# A helical minibinder against holo-[acyl-carrier-protein] synthase

The starting design is a 64-residue, three-helix binder that rests mainly by its second and third helices against bacterial holo-[acyl-carrier-protein] synthase.

Target sequence: MYIGTDIVEVDRIRKAIERTGEPFLTRVFTPAERQYCDNAGGSRRRYDSYAARFAAKEAYSKAAGTGIGANAGLNEIEVTNLESGMPVLTLYGTAKAYFDAHFAGCRIDVSLSHTAKLAVATVLITKD

Starting binder sequence: MSEDEEEREERYEELAEEYAEAFERYERRHGPAEAAIEGLEEVAEEFGITPRELGEAIEEVERR

Predicted starting complex, target first:
């Protein structure tokens, strides 16, 4: 069993979106993540949604023991939601290859939460 | 394309490489997550350009 958690200030994400824009968003988030967050129904919910996903990417990198980098790129770690609202973390590219090689037979679970100022994510990697 | 336009493009490409190198140095010092959030703004300030301009230039270099 492997676990990681991360806390991110929503304002840091808001500032990056407002001041840097597209280059920040494209570097960190997948098209599916952006579509979900951009349709969240208001600026507040939009920033909360982005911040929670950033925290989830960090939390995953801690659970996997890689840190963000070559084996866990920010835009290779995708958090989407089922119709129920349950978040799902999916890996692509080198992050997926690393996970498949080092965590064979494991599943990834993620939980997201936020307040007015902070977004929190926890990632759990367990044997299936 | 005129000779002046070619010179501007070559200068832009040279600057974009400088921007990418500076961002990579920032990333090595602070890590990729910090670089993604604040690094484009911090490095852009060093060159007197906007974070958006820096990010677009870096993306062009990374595509090549």
């Amino acid at each position: 069993m492997y676990i990681g958690t991360d806390i991110v200030e929503v304002d840091r994400i808001r500032k990056a979106i407002e001041r840097t824009g597209e280059p920040f968003l494209t570097r960190v988030f997948t098209p599916a993540e952006r579509q979900y967050c951009d349709n969240a129904g208001g600026s507040r919910r939009r920033y909360d949604s982005y911040a929670a996903r950033f925290a989830a990417k960090e939390a995953y990198s801690k659970a996997a023991g890689t840190g963000i980098g070559a084996n866990a790129g920010l835009n290779e770690i995708e958090v989407t939601n089922l119709e129920s609202g349950m978040p799902v973390l999916t890996l692509y590219g080198t992050a997926k290859a690393y996970f498949d090689a080092h965590f064979a037979g494991c599943r990834i679970d993620v939980s997201l939460s936020h307040t007015a100022k902070l977004a929190v994510a926890t990632v759990l990697i367990t044997k299936d | 394309m005129s000779e002046d336009e070619e010179e501007r493009e070559e200068r832009y490409e040279e600057l974009a490489e400088e921007y990418a190198e500076a961002f990579e140095r920032y990333e090595r010092r602070h890590g990729p997550a910090e670089a993604a959030i604040e690094g484009l703004e911090e490095v852009a300030e060093e060159f007197g350009i906007t974070p958006r301009e820096l990010g677009e230039a870096i993306e062009e270099v990374e595509r090549r």

On binder helix 2, Pro32 and Ala33 meet target Ile68, Ile37 lies against target Arg12, Ile13 and Phe54, and Leu40 covers target Thr20. Glutamates pair with the target's arginines: binder Glu34 and Glu38 with Arg12, Glu41 with Arg19, and Glu62 with Arg27.

All structures and outcomes here are predicted, not measured. Each candidate modifies the working design, the best so far, and residues below are the binder's unless assigned to the target.

## 1. Positions 19 and 34

Changing tyrosine 19 to leucine and glutamate 34 to methionine seems to hurt predicted binding. Position 19 makes no steady target contact either way. Met34 only grazes target Arg12, where Glu34 forms a salt bridge, but the two replacements' effects cannot be separated.

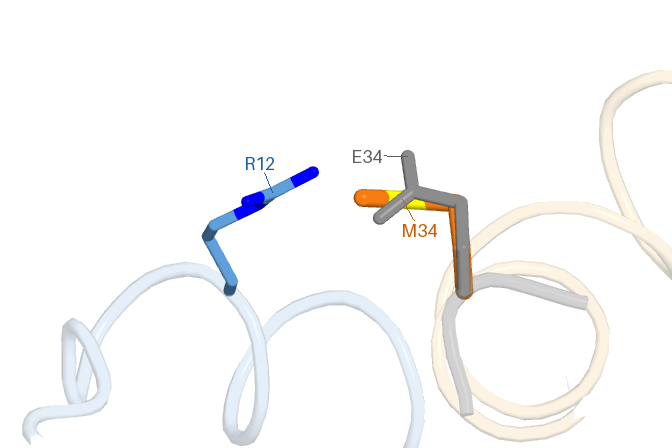
Glutamate 34 to methionine beside target Arg12, with the old side chain gray, the new one orange and the target blue. The close-ups each come from a single predicted structure, whose polar contacts are dashed; the text goes by what most predictions agree on, which may be fewer bonds.

## 2. Positions 36 and 40

With alanine 36 to valine and leucine 40 to isoleucine, the binder is predicted to bind more avidly. Ala36 scarcely reaches the target, whereas Val36 settles against target Phe24, Arg27, Val28 and Phe54. Ile40 keeps the contact with target Thr20. Better filling of a largely hydrophobic patch is a plausible cause, though neither replacement is tested alone. Both enter the working design.

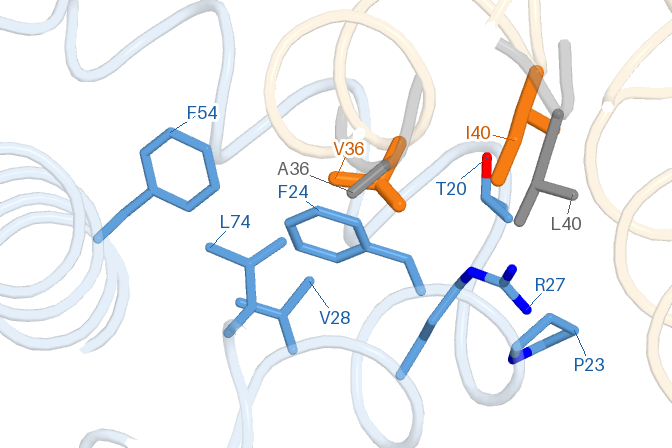
Alanine 36 to valine and leucine 40 to isoleucine among target Thr20, Phe24, Arg27, Val28 and Phe54.

## 3. Positions 27, 32 and 38

The candidate carrying glutamate 27 to methionine, proline 32 to phenylalanine and glutamate 38 to isoleucine is modelled to engage less strongly than the working design. The backbone at 32 and 33 gains hydrogen bonds to target Glu58, but Ile38 cannot keep the salt bridge to target Arg12. That loss may outweigh the gains.

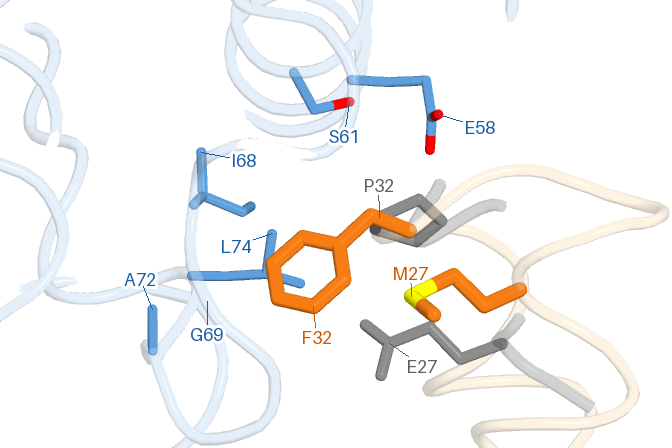
Proline 32 to phenylalanine and glutamate 27 to methionine, the old binder laid onto the new pose, with target Glu58 and Ile68.

## 4. Positions 37 and 41

Changing isoleucine 37 to leucine and glutamate 41 to tyrosine seems to do little to predicted binding. Leu37 holds target Phe24 and Phe54 but releases target Arg12 and Ile13. Tyr41 lies against target Arg19, perhaps making up for the lost salt bridge. Neither replacement is kept.

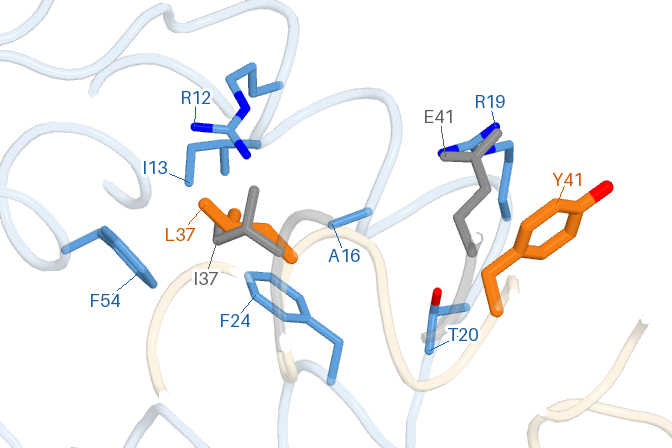
Isoleucine 37 to leucine and glutamate 41 to tyrosine with target Arg12, Ile13, Arg19, Phe24 and Phe54.

## 5. Positions 40 and 55

With isoleucine 40 to valine and glycine 55 to serine, the binder is expected to bind less avidly. Valine, one carbon smaller, hardly reaches target Thr20, and the backbone hydrogen bond between Arg52 and target Arg19 disappears. A new contact from Ser55, on helix 3, to target Pro23 apparently does not compensate.

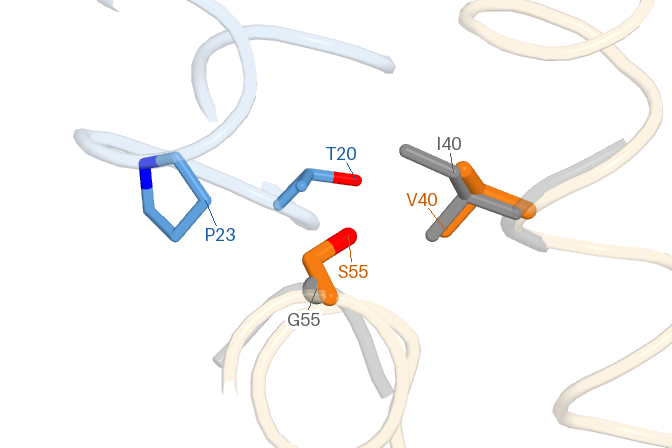
Glycine 55 to serine and isoleucine 40 to valine beside target Thr20 and Pro23.

## 6. Positions 13 and 36

The candidate with glutamate 13 to arginine and valine 36 to proline is computed to engage far less strongly than the working design. Position 13 lies outside the interface. Pro36 retains target Phe24 and Val28 but loses target Arg27 and Phe54, while Ile40 leaves target Thr20. Lacking a backbone amide hydrogen, proline may also distort helix 2.

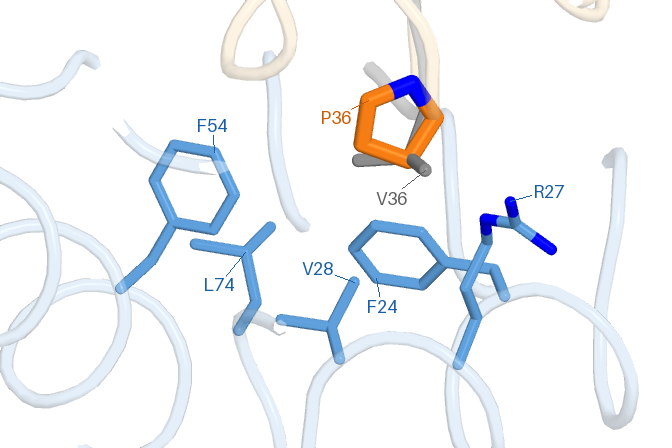
Valine 36 to proline among target Phe24, Arg27, Val28 and Phe54.

## 7. Positions 34, 37 and 58

Changing glutamate 34 to alanine, isoleucine 37 to leucine and isoleucine 58 to valine leaves predicted binding about level. Leu37 keeps the same partners, but the salt bridges from position 34 to target Arg12 and from Glu41 to target Arg19 vanish. New packing, including Phe23 against target Arg27, may offset this. The working design stands.

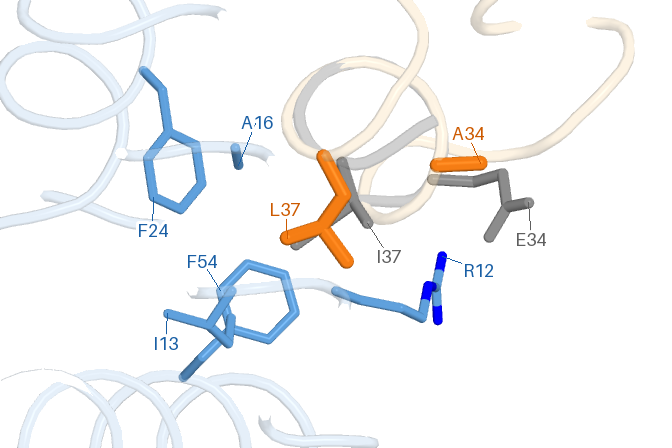
Isoleucine 37 to leucine and glutamate 34 to alanine with target Arg12, Ile13, Phe24 and Phe54.

## 8. Positions 38 and 58

With glutamate 38 to aspartate and isoleucine 58 to tryptophan, the binder is predicted to bind far less avidly. The shorter Asp38 still pairs with target Arg12 but no longer lies along it, and Trp58 gains contact with target Arg27. These contacts do not explain so large a decline.

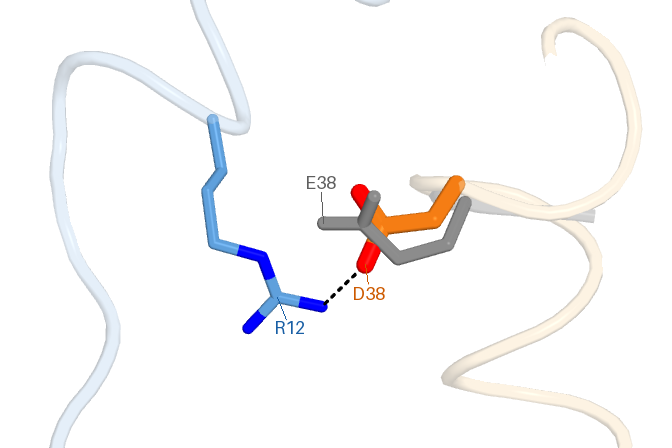
Glutamate 38 to aspartate beside target Arg12.

## 9. Positions 32 and 59

The candidate with proline 32 to alanine and glutamate 59 to aspartate is modelled to engage about as strongly as the working design. Ala32 still meets target Ile68. Position 59 trades contact with target Pro23 and a hydrogen bond to target Thr26 for a salt bridge to target Arg27, apparently an even exchange. Neither replacement is adopted.

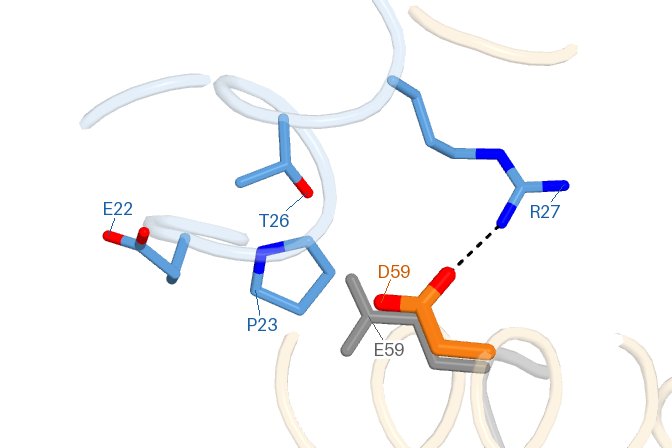
Glutamate 59 to aspartate with target Pro23, Thr26 and Arg27.

## 10. Positions 11, 53 and 58

Changing arginine 11 to glutamate, glutamate 53 to aspartate and isoleucine 58 to valine seems to help predicted binding. Positions 11 and 53 have no steady target contact, and 58 only brushes target Arg27 before and after. Elsewhere, Phe23 now rests on that arginine, Glu27 forms a salt bridge with it, and Ile37 exchanges target Ile13 for target Ala16. The benefit looks indirect and cannot be assigned to one replacement. All three join the working design.

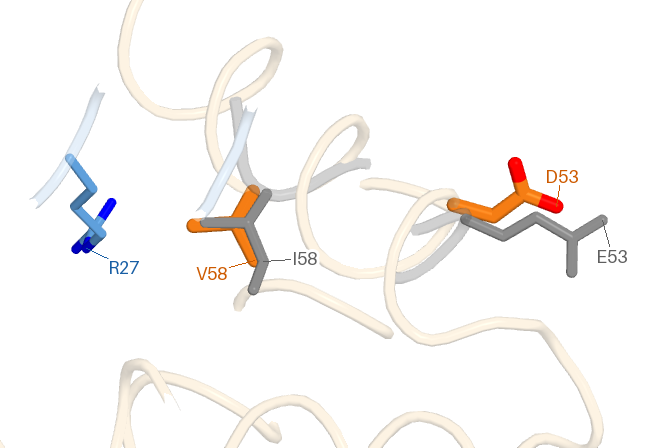
Isoleucine 58 to valine and glutamate 53 to aspartate with target Arg27.

## 11. Positions 18, 34 and 37

With glutamate 18 to arginine, glutamate 34 to alanine and isoleucine 37 to leucine, the binder is expected to bind less avidly. Position 18 is off the interface, 34 remains marginal, and Leu37 meets target Ile13 instead of target Ala16. The cost may lie elsewhere, as Glu27 and Glu41 lose their salt bridges to target Arg27 and Arg19.

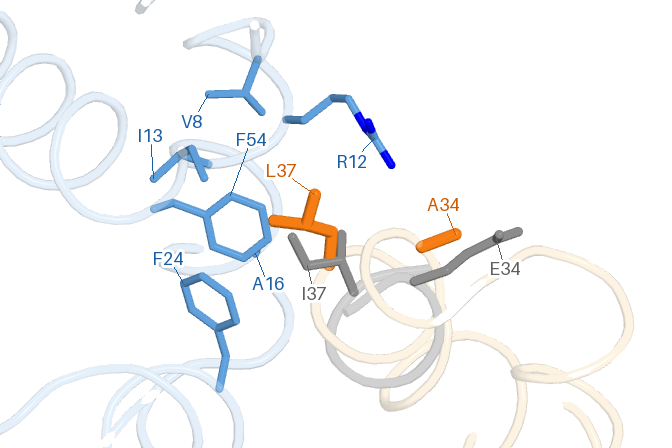
Isoleucine 37 to leucine and glutamate 34 to alanine with target Arg12, Ile13, Ala16, Phe24 and Phe54.

## 12. Positions 38 and 40

The candidate with glutamate 38 to methionine and isoleucine 40 to methionine is computed to engage less strongly than the working design. Met40 still covers target Thr20, but Met38 gives up both packing and charge pairing with target Arg12. Glu34 takes up a salt bridge to that arginine, seemingly an incomplete substitute.

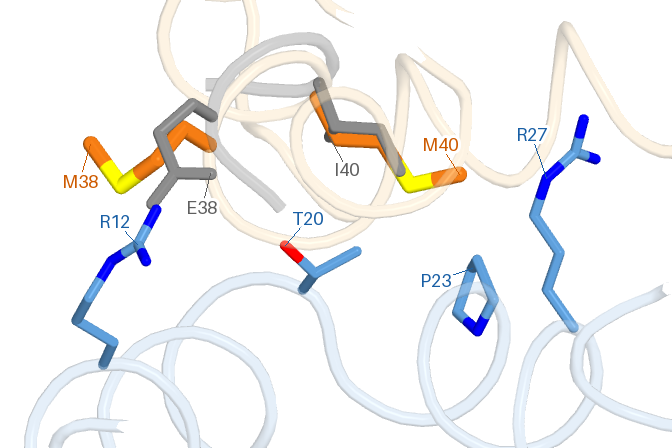
Isoleucine 40 and glutamate 38 to methionine with target Arg12 and Thr20.

## 13. Positions 27 and 34

Changing glutamate 27 to aspartate and glutamate 34 to leucine seems to hurt predicted binding greatly. The shorter Asp27 loses the salt bridge to target Arg27. Leu34 reaches target Phe54, while Ala33 leaves target Ile68 and Ile37 leaves target Arg12, suggesting that helix 2 sits less comfortably.

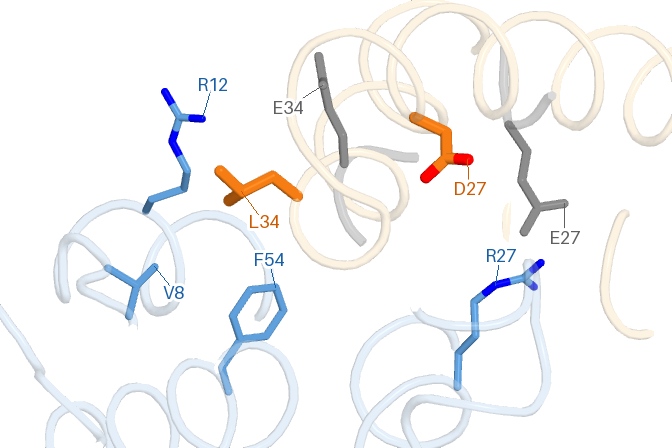
Glutamate 34 to leucine and glutamate 27 to aspartate with target Arg12, Arg27 and Phe54.

## 14. Positions 56 and 59

With glutamate 56 to alanine and glutamate 59 to aspartate, the binder is predicted to bind much as before. Position 56 skims target Pro23 either way. Asp59 leaves that proline to pair with target Arg27 as Glu27 lets go, so one acid may stand in for another. The working design is unchanged.

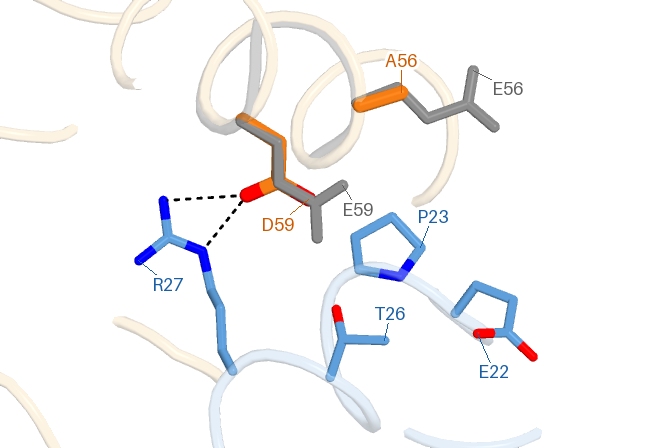
Glutamate 59 to aspartate and glutamate 56 to alanine with target Pro23 and Arg27.

## 15. Positions 1 and 13

The candidate with methionine 1 to proline and glutamate 13 to arginine is modelled to engage about as strongly as the working design, and is not kept. Neither position contacts the target steadily. The tolerance of Arg13 here points to Pro36 as the likelier problem in candidate 6.

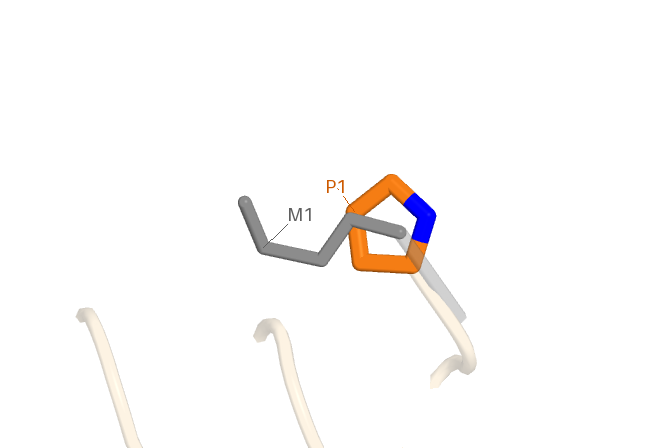
Methionine 1 to proline, with no target residue near enough to draw.

## 16. Positions 18, 34 and 36

Changing glutamate 18 to arginine, glutamate 34 to methionine and valine 36 to alanine seems to hurt predicted binding. Contacts at 18 and 34 stay absent or marginal, but Ala36 only grazes target Phe24, Arg27 and Val28, where valine fits closely. This agrees with candidate 2, although the other replacements may contribute.

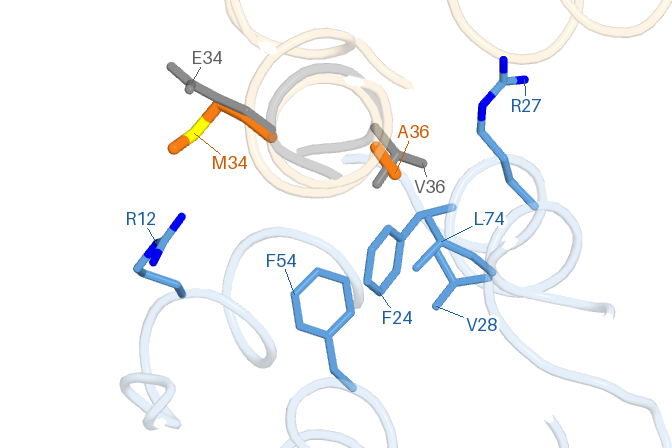
Valine 36 to alanine and glutamate 34 to methionine with target Arg12, Phe24, Arg27 and Val28.

## What the target wants

The best design is candidate 10, predicted to bind far better than the start. It carries the new residues Glu11, Val36, Ile40, Asp53 and Val58.

Final binder sequence: MSEDEEEREEEYEELAEEYAEAFERYERRHGPAEAVIEGIEEVAEEFGITPRDLGEAVEEVERR

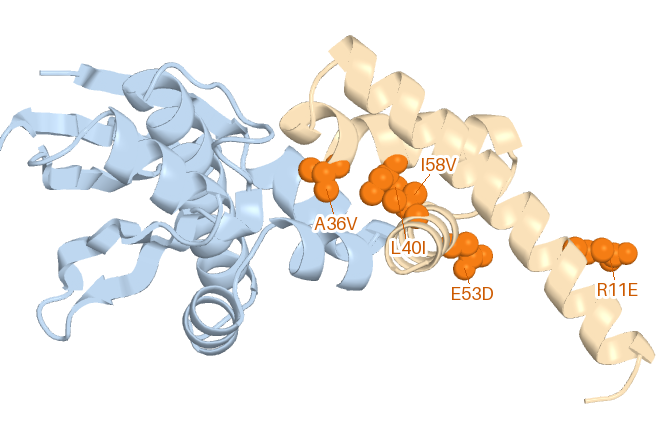
The final complex, target pale blue and binder pale orange, with side chains that differ from the start as orange spheres.

The predictions favor a branched hydrophobic center on helix 2: Val36 against target Phe24 and Val28, Ile37 against target Phe24 and Phe54, and Ile40 over target Thr20. Leucine at 37 appears in no improved candidate.

Around this center they favor acids that reach the target's arginines. Glu38 pairs with target Arg12, and every candidate replacing it fares worse. Glu41 pairs with target Arg19, though that bridge seems more dispensable. Glu27 and Glu62 pair with target Arg27, while Phe23 packs against it.

Because the replacements come in groups, the cautions are inferences. The predictions disfavor alanine or proline at 36, valine at 40, a shortened or uncharged side chain at 27 or 38, large hydrophobic residues at 34, and tryptophan at 58.